How does a binder grip exposed strands that mix greasy side chains with backbone groups seeking hydrogen bonds, while charged loops lie alongside? That is the problem this site on a Bacilli transposase poses for a nanobody. Every structure and every change in binding described here is computed, and none is measured.

The target sequence is: MLNRNFEAKKPNQKWFTDISYLNYGKGQKAYISAIIDRYDLSIVAYKVSKRNDLKLVMDTLRLALQNNDVSNTVIHSDRGFQYTSKHYKKYLDTNNVKISMS

The starting nanobody is: QVQLVESGGGLVQPGGSLRLSCAASRSLSSFILMGWYRQAPGKERESVASHLVGGRTYYADSVKGRFTISRDNAKNTVYLQMNSLKPEDTAVYYCTTTDLDTGVKSWGQGTQVTVSS

Predicted starting complex, target first:
Amino acid sequence: MLNRNFEAKKPNQKWFTDISYLNYGKGQKAYISAIIDRYDLSIVAYKVSKRNDLKLVMDTLRLALQNNDVSNTVIHSDRGFQYTSKHYKKYLDTNNVKISMS
Amino acid sequence: QVQLVESGGGLVQPGGSLRLSCAASRSLSSFILMGWYRQAPGKERESVASHLVGGRTYYADSVKGRFTISRDNAKNTVYLQMNSLKPEDTAVYYCTTTDLDTGVKSWGQGTQVTVSS
Repeated sequence: MLNRNFEAKKPNQKWFTDISYLNYGKGQKAYISAIIDRYDLSIVAYKVSKRNDLKLVMDTLRLALQNNDVSNTVIHSDRGFQYTSKHYKKYLDTNNVKISMS
Repeated sequence: QVQLVESGGGLVQPGGSLRLSCAASRSLSSFILMGWYRQAPGKERESVASHLVGGRTYYADSVKGRFTISRDNAKNTVYLQMNSLKPEDTAVYYCTTTDLDTGVKSWGQGTQVTVSS
């Protein structure tokens, strides 16, 4: 049994999620919810909205889970109000995705 | 079509430092993600660092604490500051972007970094 099994990383084991914003000239702002795969530091899914709300985060999650095998996935976020909501937790629990927060 | 031009590679002693630059032909705000990948001879290409348009950064475990990704929006340039370089950091380093609107990924031609005594 190889004690180095942890060095063979796979996609969809650990995801980072975060919300950021950007200015679309002429005084407009948009919010971006993104999920990043720790394996290759690439985008798993993202969504853009004029509103920084739970719907933005939930839509991003749904897109990510539609397109990926999440049977062994942990998703990590900060403690933003979207990530501490009951809807967020219930959705991830239903899909057997573990939650990590910092 | 975005053009990405890397520079700043070279030969350096173990423990040394280099700063890579990636000049983009468009505003950096037009990319959801900017990043650096590397490929050593005979190895698969691997991610090094990523920078979200909003400012959040991510690093491979092998470079965390030694490498810093940053950007200068006025110059449309992404940087990789590489400190405490090791022989295993020897690779061709590629700048990459992902278009915010289309999701299309673009790559530079690469710059060689060689860490050798």

Residues are numbered sequentially along each chain, without an antibody numbering scheme. Every mutation is in the binder and is compared with the current lead, initially the starting nanobody.

Does V53A, in CDR2, weaken or strengthen the predicted association with the target? It weakens it. Valine only grazes target L22 and I32, as does alanine. The contacts reveal little, though losing two methyl groups may leave this greasy patch less covered.

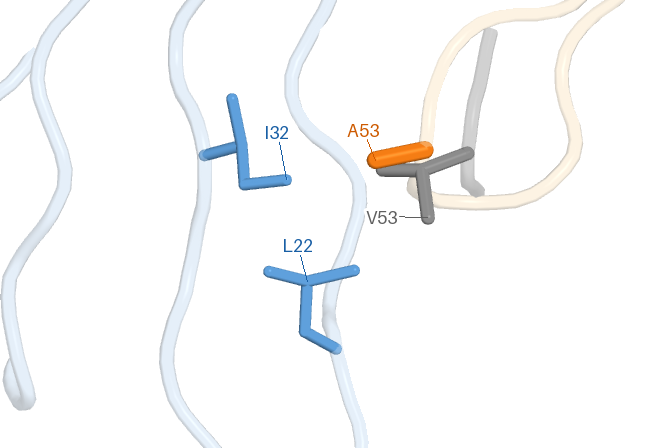
V53A beside target L22 and I32, with the old side chain gray, the new one orange and target residues blue. Each close-up shows one of several predicted models, with close polar atoms joined by dashes; the description keeps to bonds found in a majority of the models.

Does D101A, in CDR3, outperform the current lead in predicted binding? Yes, and it is carried forward. Both side chains merely brush target Y46, so no new contact explains the gain. Perhaps shedding an unpaired charge near the interface helps.

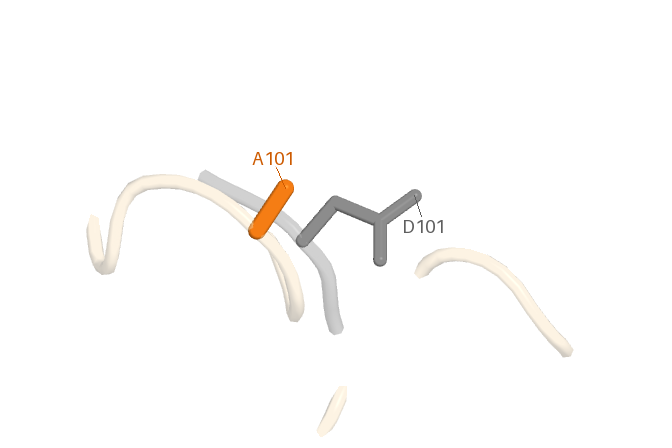
D101A, with no target residue near enough to draw.

Pick the word for predicted binding with I32V, in CDR1: stronger or weaker? Neither; it is about equal, and isoleucine stays. Valine rests against target I43 and Y46 just as isoleucine does, so the extra carbon seems dispensable.

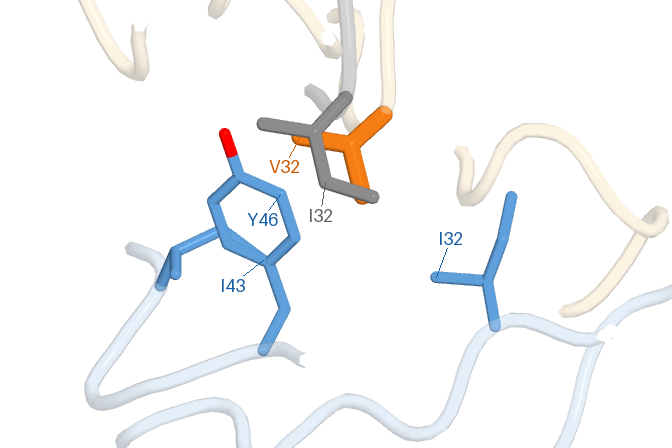
I32V with target I32, I43 and Y46.

Does I32W weaken or strengthen the modelled association? It weakens it greatly. Isoleucine nestles against target I43 and Y46, whereas the tryptophan variant cannot be placed reliably, leaving its contacts unknown. Given valine's result, this spot probably suits a compact branched group and lacks room for a double ring.

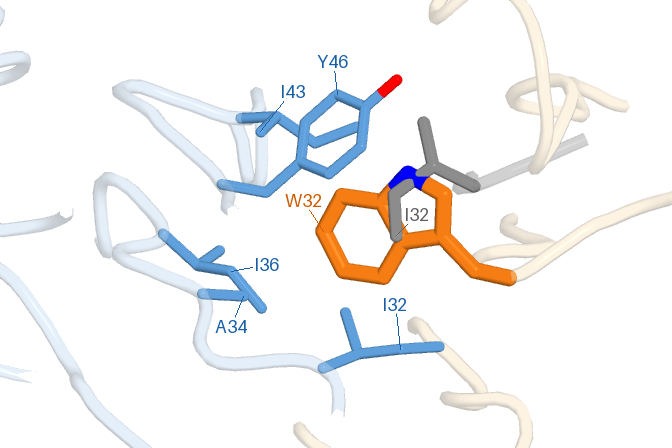
I32W with target I32, A34, I36, I43 and Y46.

Does S50N, in CDR2, beat the current lead in predicted binding? No, it underperforms. Like serine, asparagine lies against target L41 and hydrogen-bonds to its backbone, but binder L52 loses touch with target A34. The larger side chain may nudge the neighboring stretch out of position.

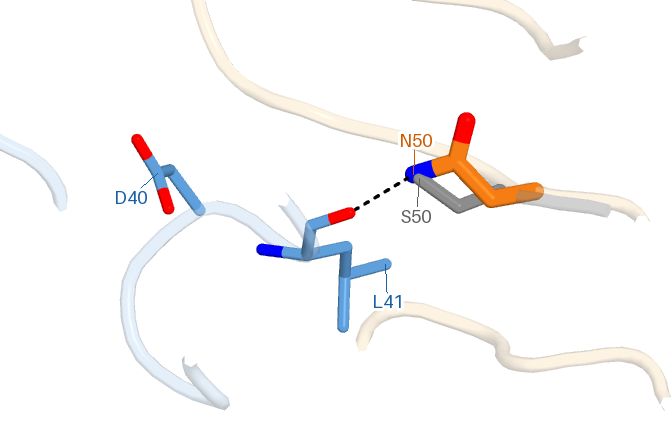
S50N with target D40 and L41.

Is predicted binding stronger or weaker with L52F, also in CDR2? Weaker. Leucine contacts target A34, and phenylalanine reaches both A34 and S20. The added contact brings no benefit, possibly because a rigid, flat ring fits this surface less comfortably.

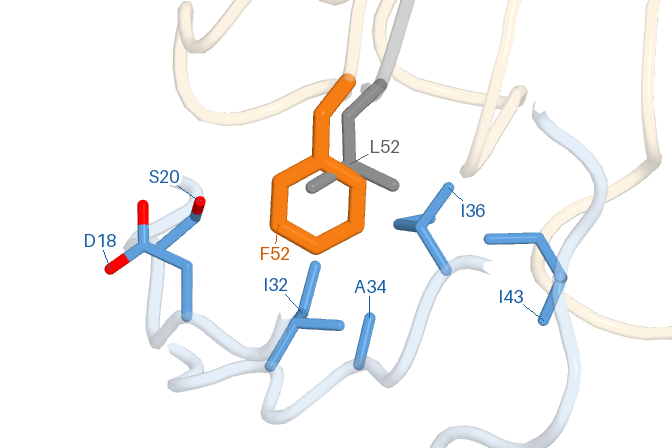
L52F with target D18, S20, I32, A34, I36 and I43.

Does D99S, in CDR3, weaken or strengthen the computed association? It does neither, so aspartate stays. Both residues hydrogen-bond to target Y46 through their own backbone, which probably explains why the side chain can change.

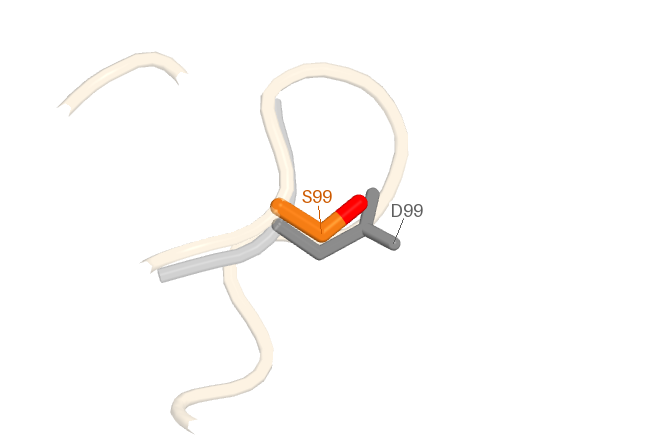
D99S, with no target residue within drawing range.

Does M34T, in CDR1, outperform the current lead in modelled binding? Yes, and it joins D101A in the lead. Neither residue keeps steady contact with the target. Elsewhere, binder L52 gains contact with target S20, the backbone of binder V53 hydrogen-bonds to that same serine, and binder R56 forms a salt bridge with target D78. The smaller threonine may act indirectly, letting CDR2 settle differently.

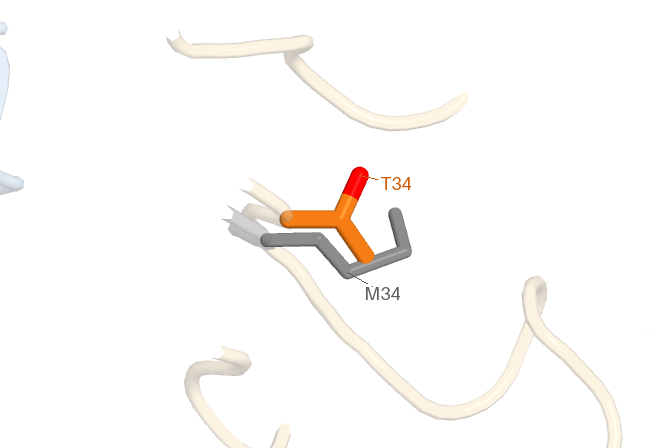
M34T, with no target residue close enough to show.

Which word fits predicted binding with Y59D, in CDR2: stronger or weaker? Weaker. Tyrosine and aspartate each only skim target L41. However, binder L52 loses target S20 and I36, and binder V53 loses its hydrogen bond to S20. The tyrosine may support the loop in a way a small charged group cannot.

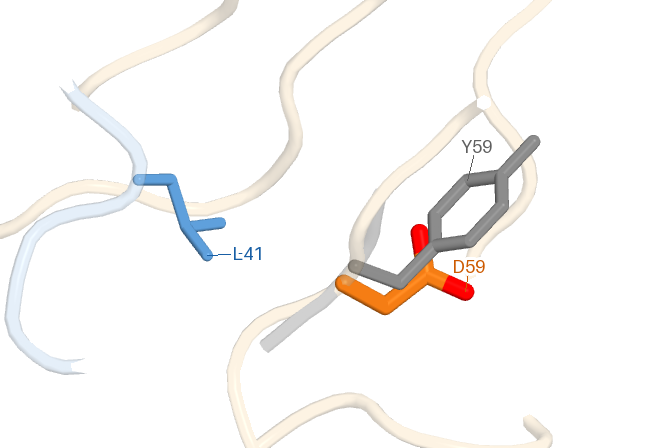
Y59D with target L41.

Does G54D, in CDR2, weaken or strengthen the expected association? It weakens it sharply. Glycine sits at the fringe of target S20 and Y21, and the aspartate variant yields no trustworthy arrangement. The loop may need glycine's backbone freedom, or there may be no room for a charged side chain.

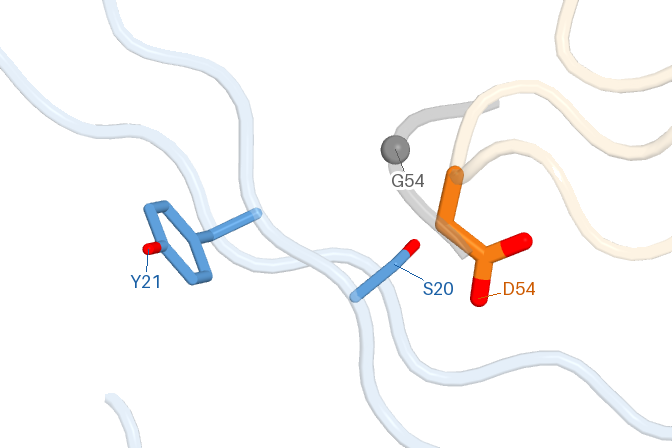
G54D with target S20 and Y21.

Does L100Y, in CDR3, outdo the current lead in predicted binding? No, it falls far short. The backbone hydrogen bond to target Y46 survives, but the side chain leaves Y46 for target V48. Binder L52 also parts from target S20 and I36, and binder V53 loses its bond to S20. Leucine's fit against the Y46 ring may help seat the whole nanobody.

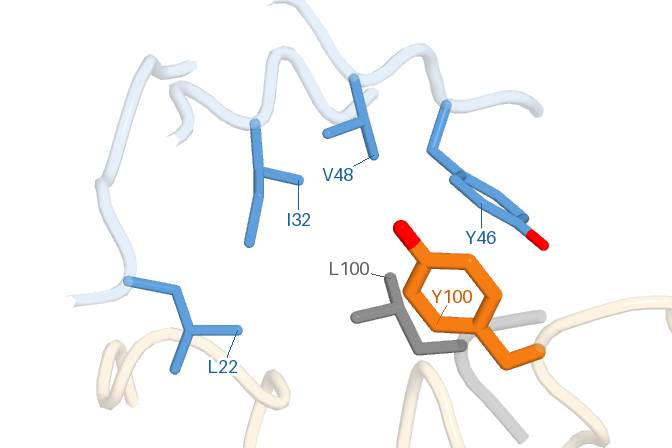
L100Y with target L22, I32, Y46 and V48.

Stronger or weaker: how is S50M predicted to bind? Much weaker. Methionine still touches target L41 but forfeits serine's hydrogen bond to its backbone. Binder L33 gains target I36, while binder I32 loses target I32 and Y46, and binder S47 loses its bond to the target D40 backbone. Since asparagine keeps the L41 bond and still suffers, both smallness and hydrogen bonding appear to matter.

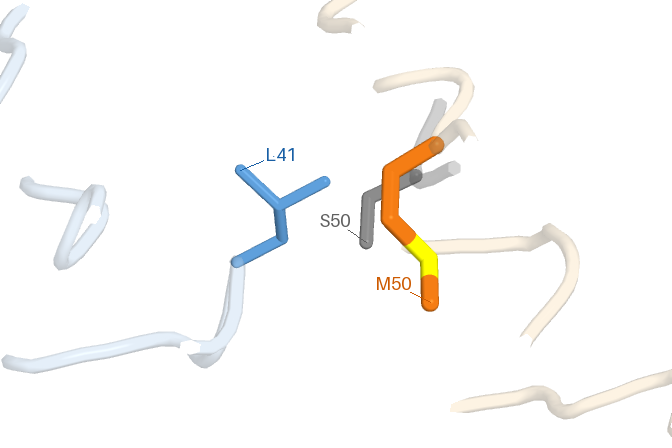
S50M with target L41.

Does L100D weaken or strengthen the predicted association? It weakens it severely. Aspartate retains the backbone bond to target Y46 but gives up leucine's snug contact with that residue, and the same CDR2 contacts vanish as with tyrosine. Two very different replacements thus suggest that the backbone bond needs a well-fitting nonpolar side chain beside it.

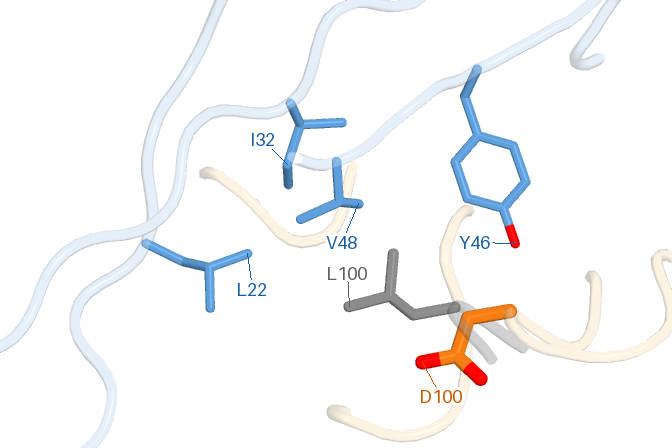
L100D with target L22, I32, Y46 and V48.

Does Y58M, in CDR2, surpass the current lead in computed binding? No, it does worse. Tyrosine spans target F16 and I36, while methionine holds only I36. Binder R56 picks up F16, but binder L52 loses target S20 and A34, and binder V53 loses its bond to S20. A broad ring probably covers this patch better than a flexible chain.

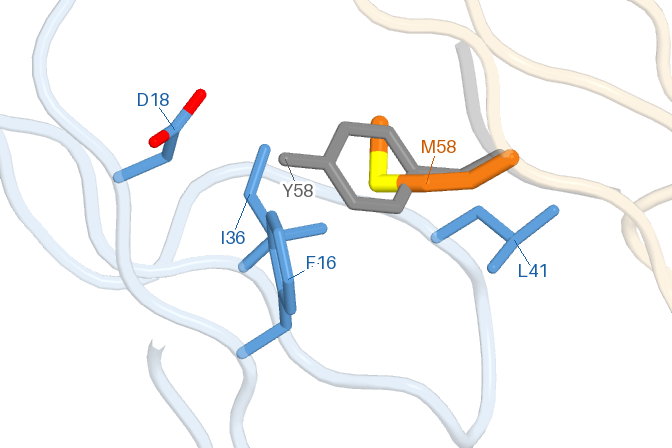
Y58M with target F16, D18, I36 and L41.

Pick the word for modelled binding with G103I, in CDR3: stronger or weaker? Far weaker. Glycine hardly meets target Y46, whereas isoleucine presses against it. Meanwhile, binder I32 loses target I32, and binder L52 loses target S20 and I36. The new bulk may prop the surfaces apart or distort the loop.

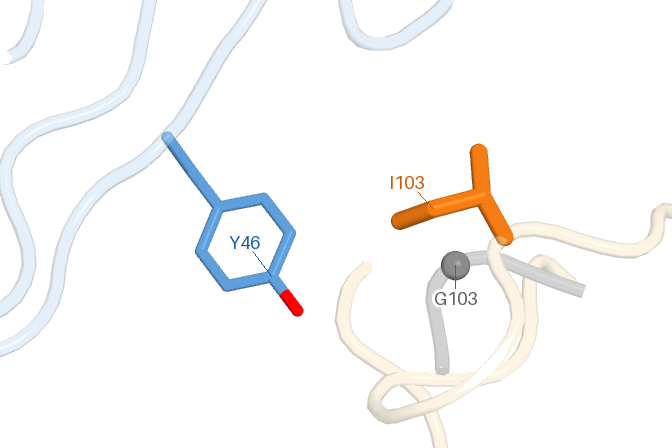
G103I with target Y46.

Does T57S, in CDR2, weaken or strengthen the predicted association? It strengthens it and is kept. Neither residue holds a lasting contact with the target, and the only change seen is that binder L52 loses target I36. The contacts do not explain this gain.

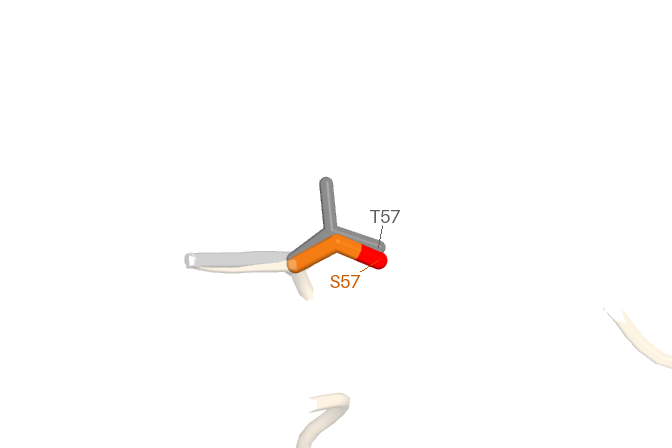
T57S, with no target residue near enough to appear.

The best design overall combines M34T, T57S and D101A. It is predicted to bind far better than the starting nanobody, with a confidently modelled interface.

Its sequence is: QVQLVESGGGLVQPGGSLRLSCAASRSLSSFILTGWYRQAPGKERESVASHLVGGRSYYADSVKGRFTISRDNAKNTVYLQMNSLKPEDTAVYYCTTTDLATGVKSWGQGTQVTVSS

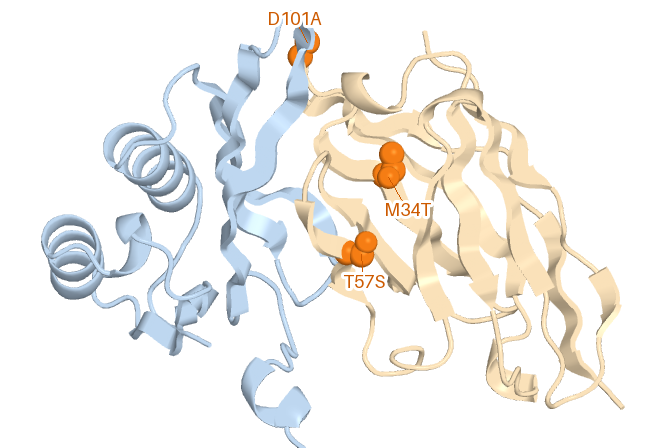
The whole final complex, with the target pale blue, the binder pale orange and side chains that differ from the start as orange spheres.

So what does this target want? The predictions favor well-fitted nonpolar side chains over its strands: isoleucine or valine at binder position 32 against target I43 and Y46, leucine at 100 against Y46, leucine at 52 over A34, valine at 53 by L22, and tyrosine's ring at 58 across F16 and I36. They also favor a small hydrogen-bonding serine at 50, facing the target L41 backbone.

Backbone groups at binder positions 53, 99 and 100 add hydrogen bonds to target S20 and Y46. Binder L33 lies against target S42 and I43, binder Y37 and S47 bond to the target D40 backbone, and binder D61 pairs with target R38, although no round tests these four positions.

The models argue against larger side chains at binder positions 32, 50, 52 and 100, aspartate at 59 or 100, and replacing the glycines at 54 and 103. All three predicted gains come from smaller side chains at positions with little or no target contact, so the predictions favor preserving the central contacts and selectively trimming around them.